# Redesigning a minibinder for a Halomonas protein

The target is the protein required for attachment to host cells from Halomonas, possibly just one domain of it.

Target sequence: MTTYIVVADAARARLFTRNGLKVSEQDSLVHAEGRMHEGDLVTDRGGDVHESTSTTARSAGGENVATQHHEEIFAREVAERLYRARVDNTMEKLILVAPPRFLGQLRDKVDGPTAKLVIHTLAKDLTKASLADIQEAVSDLR

Starting binder: PSPEMRRLLRQFNEIRRRGAEAAGLEPPEPFDDDDDDFEEQLPEAEALAERQLRKYAPGIPGAAEEFLRNFRAYRRRRQ

A model of the two together, with the target as the first chain:
């Protein structure tokens, strides 16, 4: 039985599999725009023009829209990777580990068949945790 | 799993539950004693047991040590 474990935040996602009791790291995704300074992003109208072409800087509003857009884009990337894992592998169960807001985005983007495989969620950012810490965090999630 | 492994799993679940109660932790979900994973992956099971007992049974180390001795003895017999 193979359980997939996704450990993600808005900038990166680490994918693990648990086969029986053994957890192994398989893959990672990094969202390139997640490393950019938010003031440099163009998000207001479909990503064409950002701070650089707007003559009226909207720091609070612009930053919020930029953050949501990049979170949404990356959540879709992670969801598509999970879709491929489901159709290409015998993924039987799925655990999602992410901060609360990104966890909500992930849940919104995964398709129905993939969502049915989710057995647990953890609202934590463990993207920088060691394999041993990941193994411990999911030990109780069966 | 063998009758001895099923007994070990039940002991493991009891020690985790007792330890969680003593530490004021939410009791962990028990491992299914019909689960073949522990018997099929004995090295991984031992490592898991060590981690779990460190987390849940720091207040009852005697019970934890006794379980690990019994599990390691079982593992040696099954190699």
């Amino acid at each position: 039985m193979t359980t997939y474990i996704v450990v993600a935040d808005a900038a990166r996602a680490r994918l693990f599999t648990r086969n029986g009791l053994k957890v192994s790291e398989q893959d990672s995704l990094v969202h390139a725009e997640g490393r950019m300074h938010e003031g440099d992003l163009v998000t207001d109208r479909g990503g064409d023009v950002h701070e650089s072409t707007s003559t009226t800087a909207r720091s609070a509003g612009g930053e919020n829209v930029a953050t949501q857009h990049h979170e949404e884009i990356f959540a879709r990337e992670v969801a598509e990777r999970l879709y491929r894992a489901r159709v290409d592998n015998t993924m039987e169960k799925l655990i999602l580990v992410a901060p609360p807001r990104f966890l909500g985005q992930l849940r919104d983007k995964v398709d129905g068949p993939t969502a049915k495989l989710v057995i647990h969620t953890l609202a934590k950012d463990l993207t920088k945790a060691s394999l041993a810490d990941i193994q411990e965090a999911v030990s109780d999630l069966r | 799993p063998s009758p001895e492994m099923r007994r070990l799993l039940r002991q493991f679940n009891e020690i985790r539950r007792r330890g969680a109660e003593a530490a004021g932790l939410e009791p962990p979900e028990p491992f299914d004693d019909d689960d073949d994973d522990f018997e099929e992956q004995l090295p991984e099971a031992e490592a898991l047991a060590e981690r779990q007992l460190r987390k849940y049974a720091p207040g009852i180390p005697g019970a934890a040590e006794e379980f690990l001795r019994n599990f390691r003895a079982y593992r040696r017999r099954r190699q």

Every structure and binding effect here is a model's prediction, presumably a reasonable guess, and none has been measured.

## Contacts around target Leu21 and Asp140

The binder's Phe31, in a loop, rests against target Arg142, and its Glu44, in the third helix, lies against target Lys22. Would you expect F31I with E44T to destabilise the complex? Yes, it is likely destabilised severely, and no reliable binding arrangement emerges. Shorter, branched side chains may not reach those partners, though either mutation could be responsible.

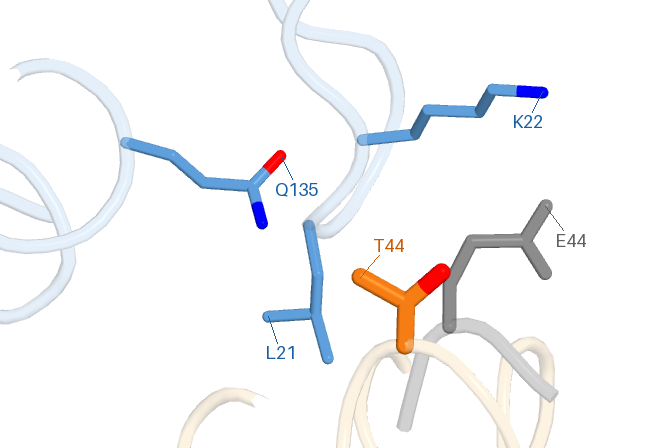
E44T beside target Leu21, Lys22 and Gln135, with the old side chain gray, the new one orange and target residues blue. Throughout, dashed lines are the polar contacts of just the one model drawn; the text goes by what most predictions agree on, which may be fewer bonds.

In the binder's loops, Glu29 grazes target His120, Asp140 and Arg142, while Gln41 hydrogen-bonds to the backbone of target Asn19 and Leu21. Do E29L and Q41D make the binder stickier? No, it is predicted to be about equally sticky, so the starting design stays. Leu29 lies against target Asp140 and makes a backbone hydrogen bond to it, and binder Asp35 pairs with target Arg142. However, Asp41 gives up the glutamine's bonds, and binder Gln52, Lys55 and Tyr56 lose theirs to Asp140. Gains and losses may cancel.

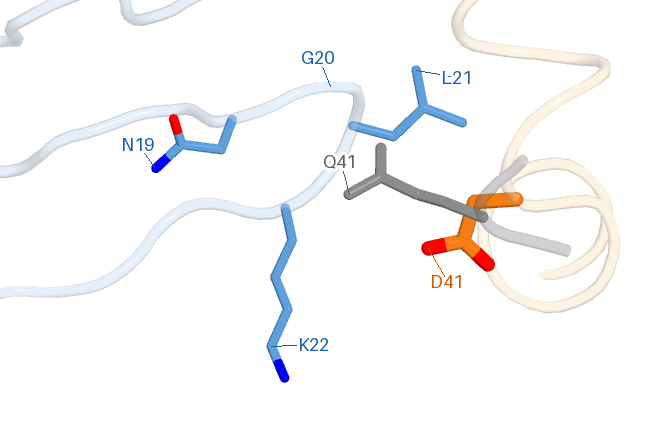
Q41D near target Asn19, Gly20, Leu21 and Lys22.

Along the binder's third helix, Glu44 meets target Lys22, Ala45 brushes target Leu21, and Gln52 and Tyr56 hydrogen-bond to target Asp140. Which is predicted to bind more strongly, the running best or a variant with E44Q, A45G, Q52N and Y56K? The running best, by a wide computed margin. The variant cannot be placed with confidence; glycine may loosen the helix just as its links to Asp140 are altered.

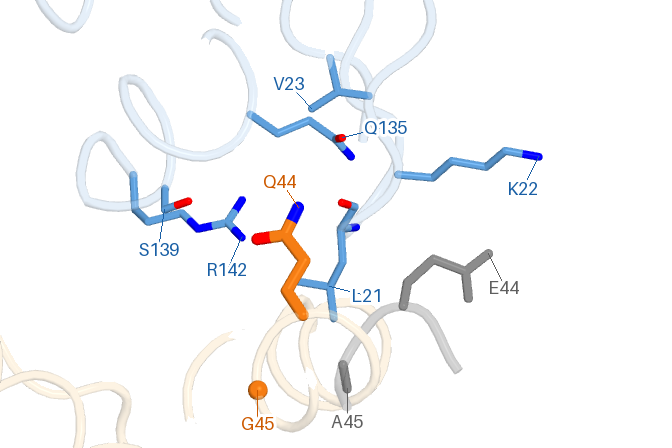
E44Q and A45G laid onto the earlier design's pose, near target Leu21, Lys22 and Gln135.

Binder Gln41 bonds to the target's backbone at Asn19 and Leu21, and Gln52 to target Asp140. Is the Q41Y, Q52N variant a tighter or a looser binder? Much looser, the prediction says, with no dependable docking. Tyrosine may be too bulky here, or asparagine too short.

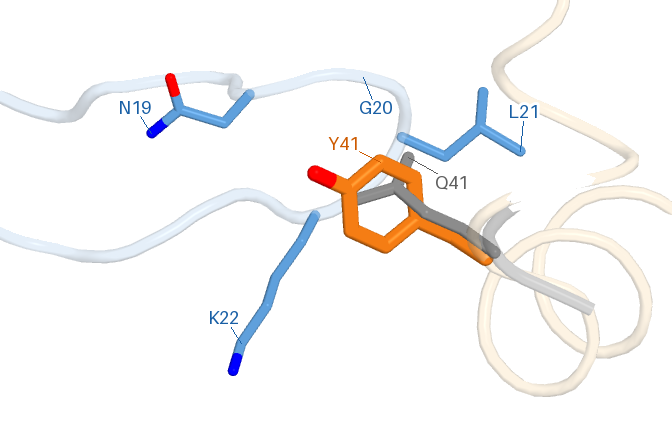
Q41Y beside target Asn19, Gly20 and Leu21.

## The target's C-terminal end

Binder Phe31 covers target Arg142, Leu48 skims target Leu21, Ser139 and Arg142, and Gln52 and Tyr56 hold target Asp140. Would you expect F31Y, L48W, Q52I and Y56N to destabilise the complex? Yes, probably greatly. The placement is uncertain, but isoleucine's side chain cannot hydrogen-bond, and tryptophan may crowd its neighbours.

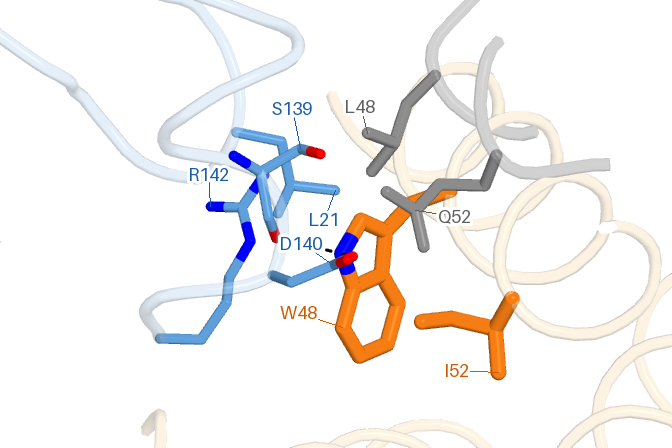
L48W and Q52I among target Leu21, Ser139, Asp140 and Arg142.

Binder Phe31 and Leu48 lie by target Arg142, Gln41 bonds to the target's Asn19 and Leu21, and Glu44 meets its Lys22. Do F31L, Q41F, E44I and L48F make the binder stickier? No, it is expected to be far less sticky, and it finds no convincing position. Hydrophobic replacements at 41 and 44 may be a poor exchange for polar groups facing backbone and a lysine.

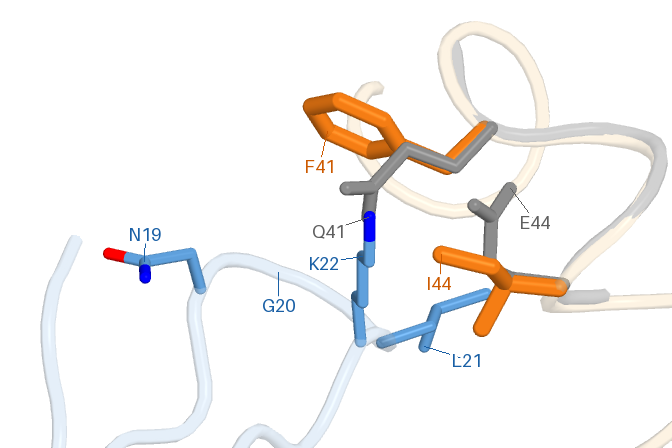
Q41F and E44I laid onto the earlier design's pose, beside target Asn19, Gly20, Leu21 and Lys22.

Binder Pro28 grazes target Asp140, Gln52 hydrogen-bonds to it and Lys55 forms a salt bridge with it. Asp37, in the binder's second helix, leans on target Gly20 and Leu21. How does the combination P28H, D37V, Q52R and K55H rank against the running best? The running best is predicted to bind far more strongly. Without a trustworthy structure the cause is unclear, although mostly neutral histidine would be a weak stand-in for lysine.

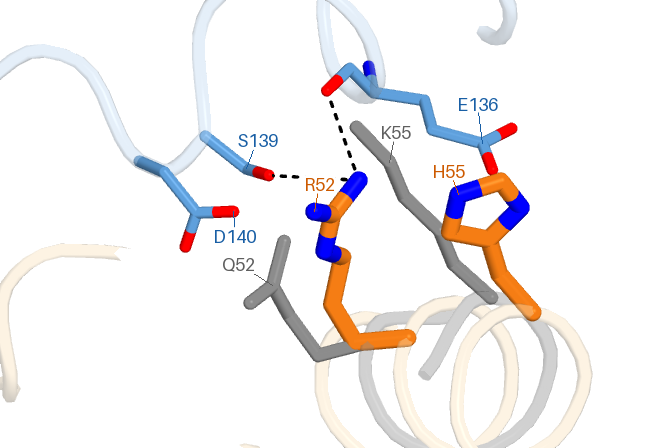
Q52R and K55H near target Glu136, Ser139 and Asp140.

## The binder's long loop and its neighbours

Binder Glu29 only brushes target His120, Asp140 and Arg142, and Asp33 has no lasting partner on the target. Is the E29L, D33E variant tighter or looser? Much tighter in the prediction, and it becomes the running best, carrying both mutations forward. Leu29 rests on target Arg142 and forms a backbone hydrogen bond with it, while binder Arg51 gains contact with target Glu136. Removing a negative charge near Asp140 may help. Yet E29L brought no net gain alongside Q41D, and Glu33 still has no steady contact, so the credit cannot be divided.

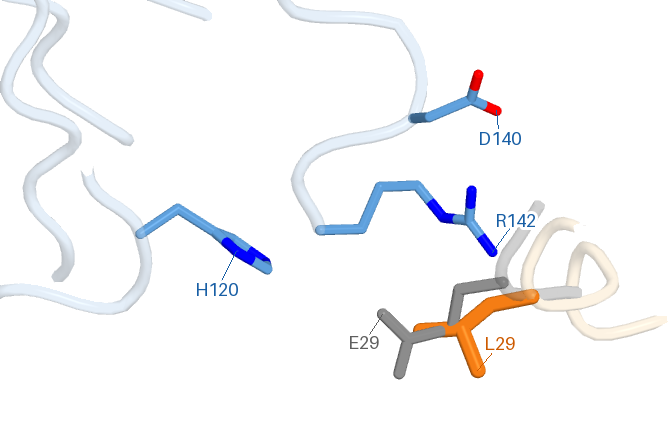
E29L beside target His120, Asp140 and Arg142.

Binder Leu29 now sits on target Arg142, while Pro28 grazes target Asp140 and Gln52 and Tyr56 bond to it. Would you expect P28Y, L29E, Q52I and Y56M to destabilise the complex? Yes, heavily, according to the model, which cannot settle on an arrangement. The variant restores the acid at 29 and removes hydrogen-bond donors at 52 and 56, plausibly leaving Asp140 poorly served.

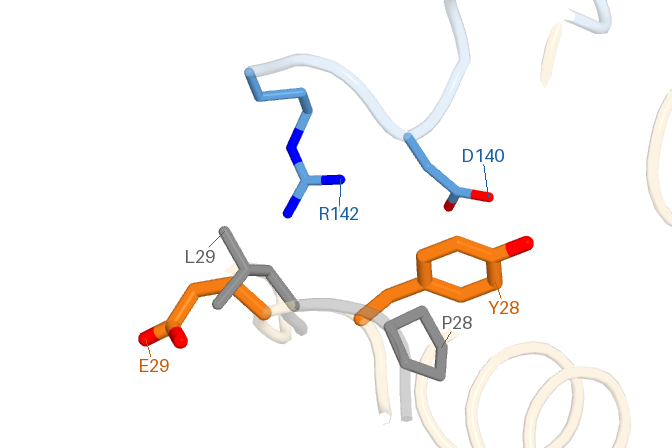
P28Y and L29E laid onto the earlier design's pose, near target Asp140 and Arg142.

Arg16, in the binder's first helix, forms a salt bridge with target Asp140, which Tyr56 also holds. Binder Ala45 skims target Leu21, and Arg51 lies along target Gln135 and Glu136. Do R16M, A45T, R51A and Y56H make the binder stickier? No, far less sticky by prediction, with no credible pose. Stripping positive charge from opposite an acidic patch is a possible reason.

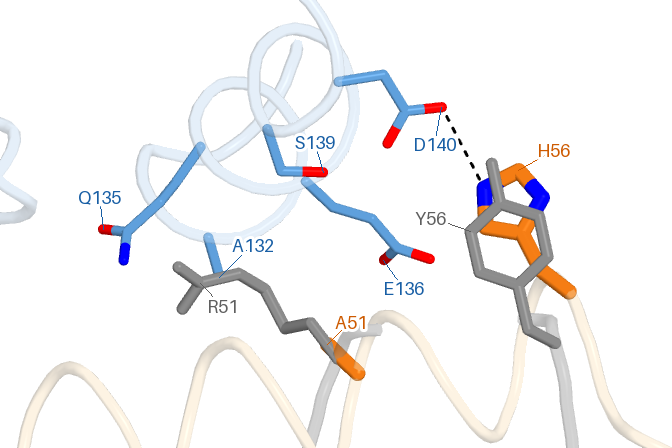
R51A and Y56H near target Gln135, Glu136, Ser139 and Asp140.

## The surface from target Leu21 to Ser139

Binder Asp32 makes no stable contact with the target, and Leu48 presses on target Leu21. Which is expected to bind more strongly, the running best or the D32P, L48F variant? The running best appears much stronger in the prediction. Phe48 reaches target Ser139 as well as Leu21, but binder Leu29 loses its backbone bond to target Arg142, and Asp37 leaves Leu21. Proline may distort the loop, though its effect is not isolated.

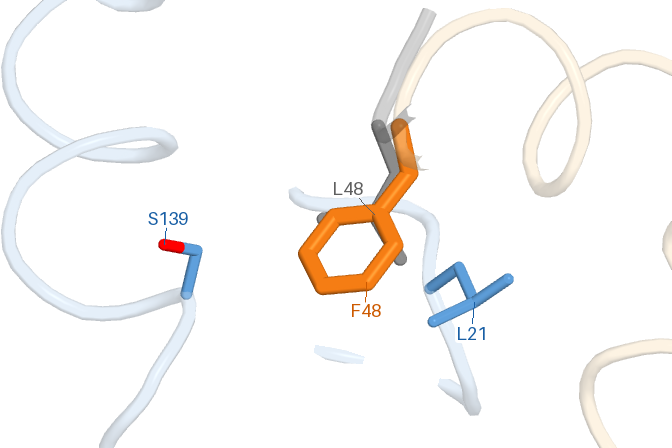
L48F between target Leu21 and Ser139.

Binder Phe31 rests on target Arg142 and Leu48 on target Leu21. Is the F31Y, L48F variant tighter or looser? It is computed to be much looser. Tyr31 adds a hydrogen bond to Arg142 and Phe48 again reaches target Ser139, but binder Asp37 and Gln41 stop packing against Leu21, and Arg51 leaves target Gln135. With these neighbours, the larger side chains may shift the fit at a cost elsewhere.

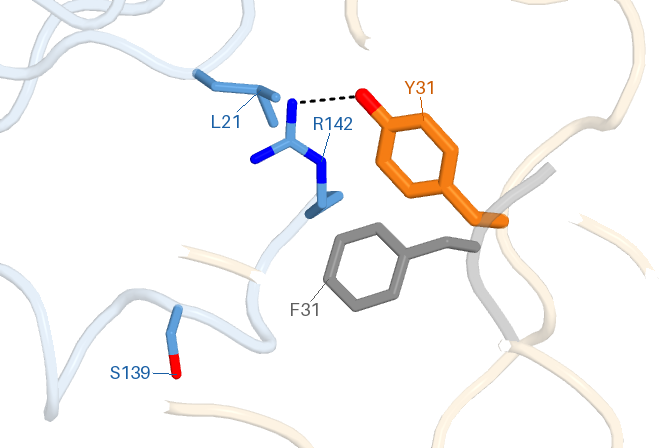
F31Y near target Leu21, Ser139 and Arg142.

Binder Glu33 has no regular partner, whereas Leu48 touches target Leu21. Would you expect E33D with L48I to destabilise the complex? Yes, a large destabilisation is predicted. Ile48 still meets Leu21, and the only contact lost is binder Arg51's with target Gln135. The contacts do not explain so large a drop.

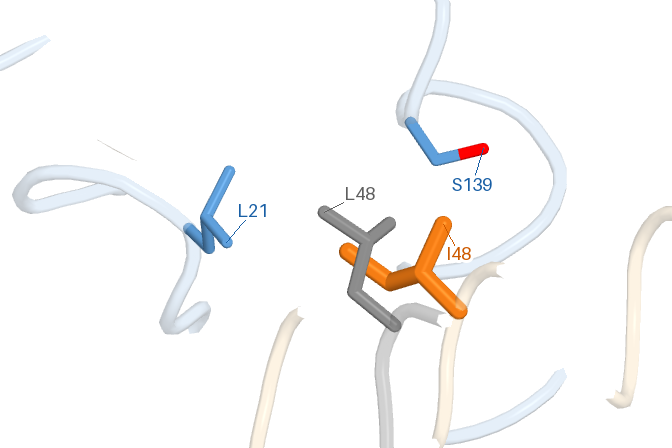
L48I beside target Leu21 and Ser139.

Binder Leu29 holds target Arg142, Glu44 and Leu48 meet target Leu21, and Tyr56 bonds to target Asp140. Do L29F, E44Q, L48M and Y56D make the binder stickier? No, it is modelled as much less sticky, and its position is uncertain. One suspect is Asp56, which would bring a negative charge toward Asp140.

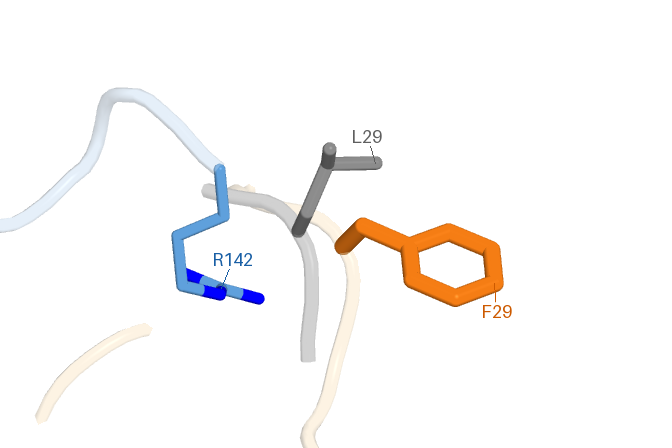
L29F laid onto the earlier design's pose, beside target Arg142.

Binder Phe31 covers target Arg142, Phe38 packs against target Leu21, Glu44 spans target Leu21 and Lys22, and Gln52 bonds to target Asp140. How does the variant with F31N, F38W, E44W and Q52K rank? The running best is predicted to be far stronger. Lys52 forms a salt bridge with Asp140 and Trp38 keeps Leu21, but Trp44 trades Leu21 for target Gln135, Asn31 leaves Arg142, and binder Leu29 loses its backbone bond. The lost packing may outweigh the new charge pair.

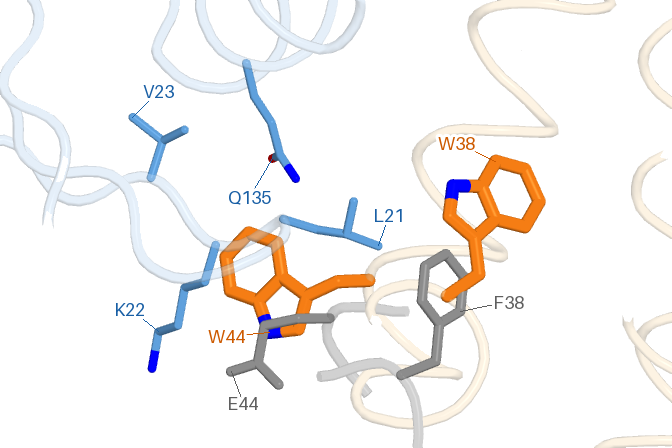
E44W and F38W near target Leu21, Lys22 and Gln135.

Binder Pro27 has no steady contact, Gln41 bonds to the backbone of target Asn19 and Leu21, Leu48 touches Leu21, and Gln52 bonds to target Asp140. Is the variant with P27L, Q41D, L48F and Q52R tighter or looser? Tighter, the model predicts, and it becomes the running best. Arg52 forms salt bridges with target Glu136 and Asp140, and Phe48 spans target Leu21 and Ser139. Binder Asp35 and Asp37 pair with target Arg142, although Leu29 loses its backbone bond there, and neither Leu27 nor Asp41 holds the target. Better charge matching may explain the gain. Still, L48F and Q52R each appeared in variants predicted to be much weaker, so their value probably depends on the other mutations present.

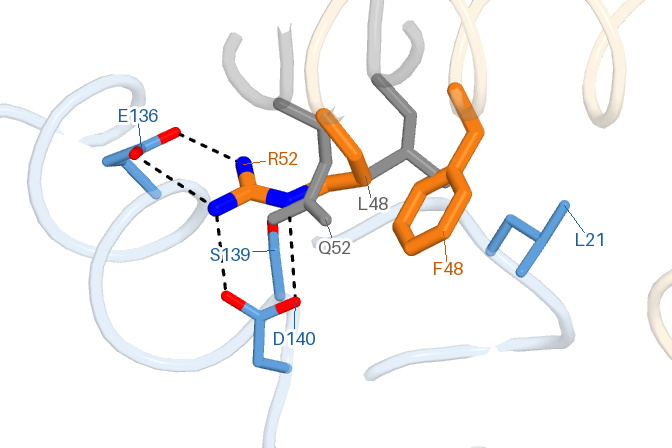
Q52R and L48F against target Leu21, Glu136, Ser139 and Asp140.

## What the target asks of a binder

That variant is the best overall, carrying P27L, E29L, D33E, Q41D, L48F and Q52R. It has a confidently modelled interface and is predicted to bind far better than the start.

Final binder: PSPEMRRLLRQFNEIRRRGAEAAGLELPLPFDEDDDDFEEDLPEAEAFAERRLRKYAPGIPGAAEEFLRNFRAYRRRRQ

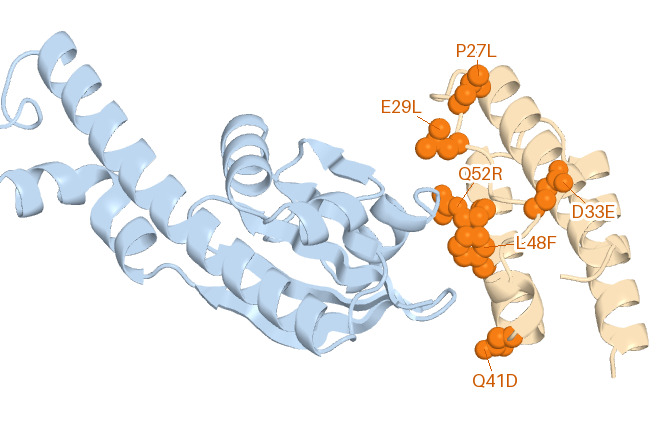
The whole final complex, with the target pale blue, the binder pale orange and side chains that differ from the start as orange spheres.

The predictions favor positive charges and hydrogen-bond donors facing the target's acidic patch: binder Arg16, Arg52 and Tyr56 at Asp140, and Arg52 and Lys55 at Glu136. Target Arg142 is met by the binder's acidic Asp35 and Asp37 and its aromatic Phe31 and Phe38. Target Leu21 takes hydrophobic packing from binder Phe38 and Phe48, with Glu44 lying across it and target Lys22.

They disfavor combinations that replace Phe31, Glu44 or Tyr56, or put a short or nonpolar side chain at 52. Since mutations always came in groups, these are cautions about combinations rather than verdicts on single residues. A new contact is best judged alongside what the rest of the interface gives up.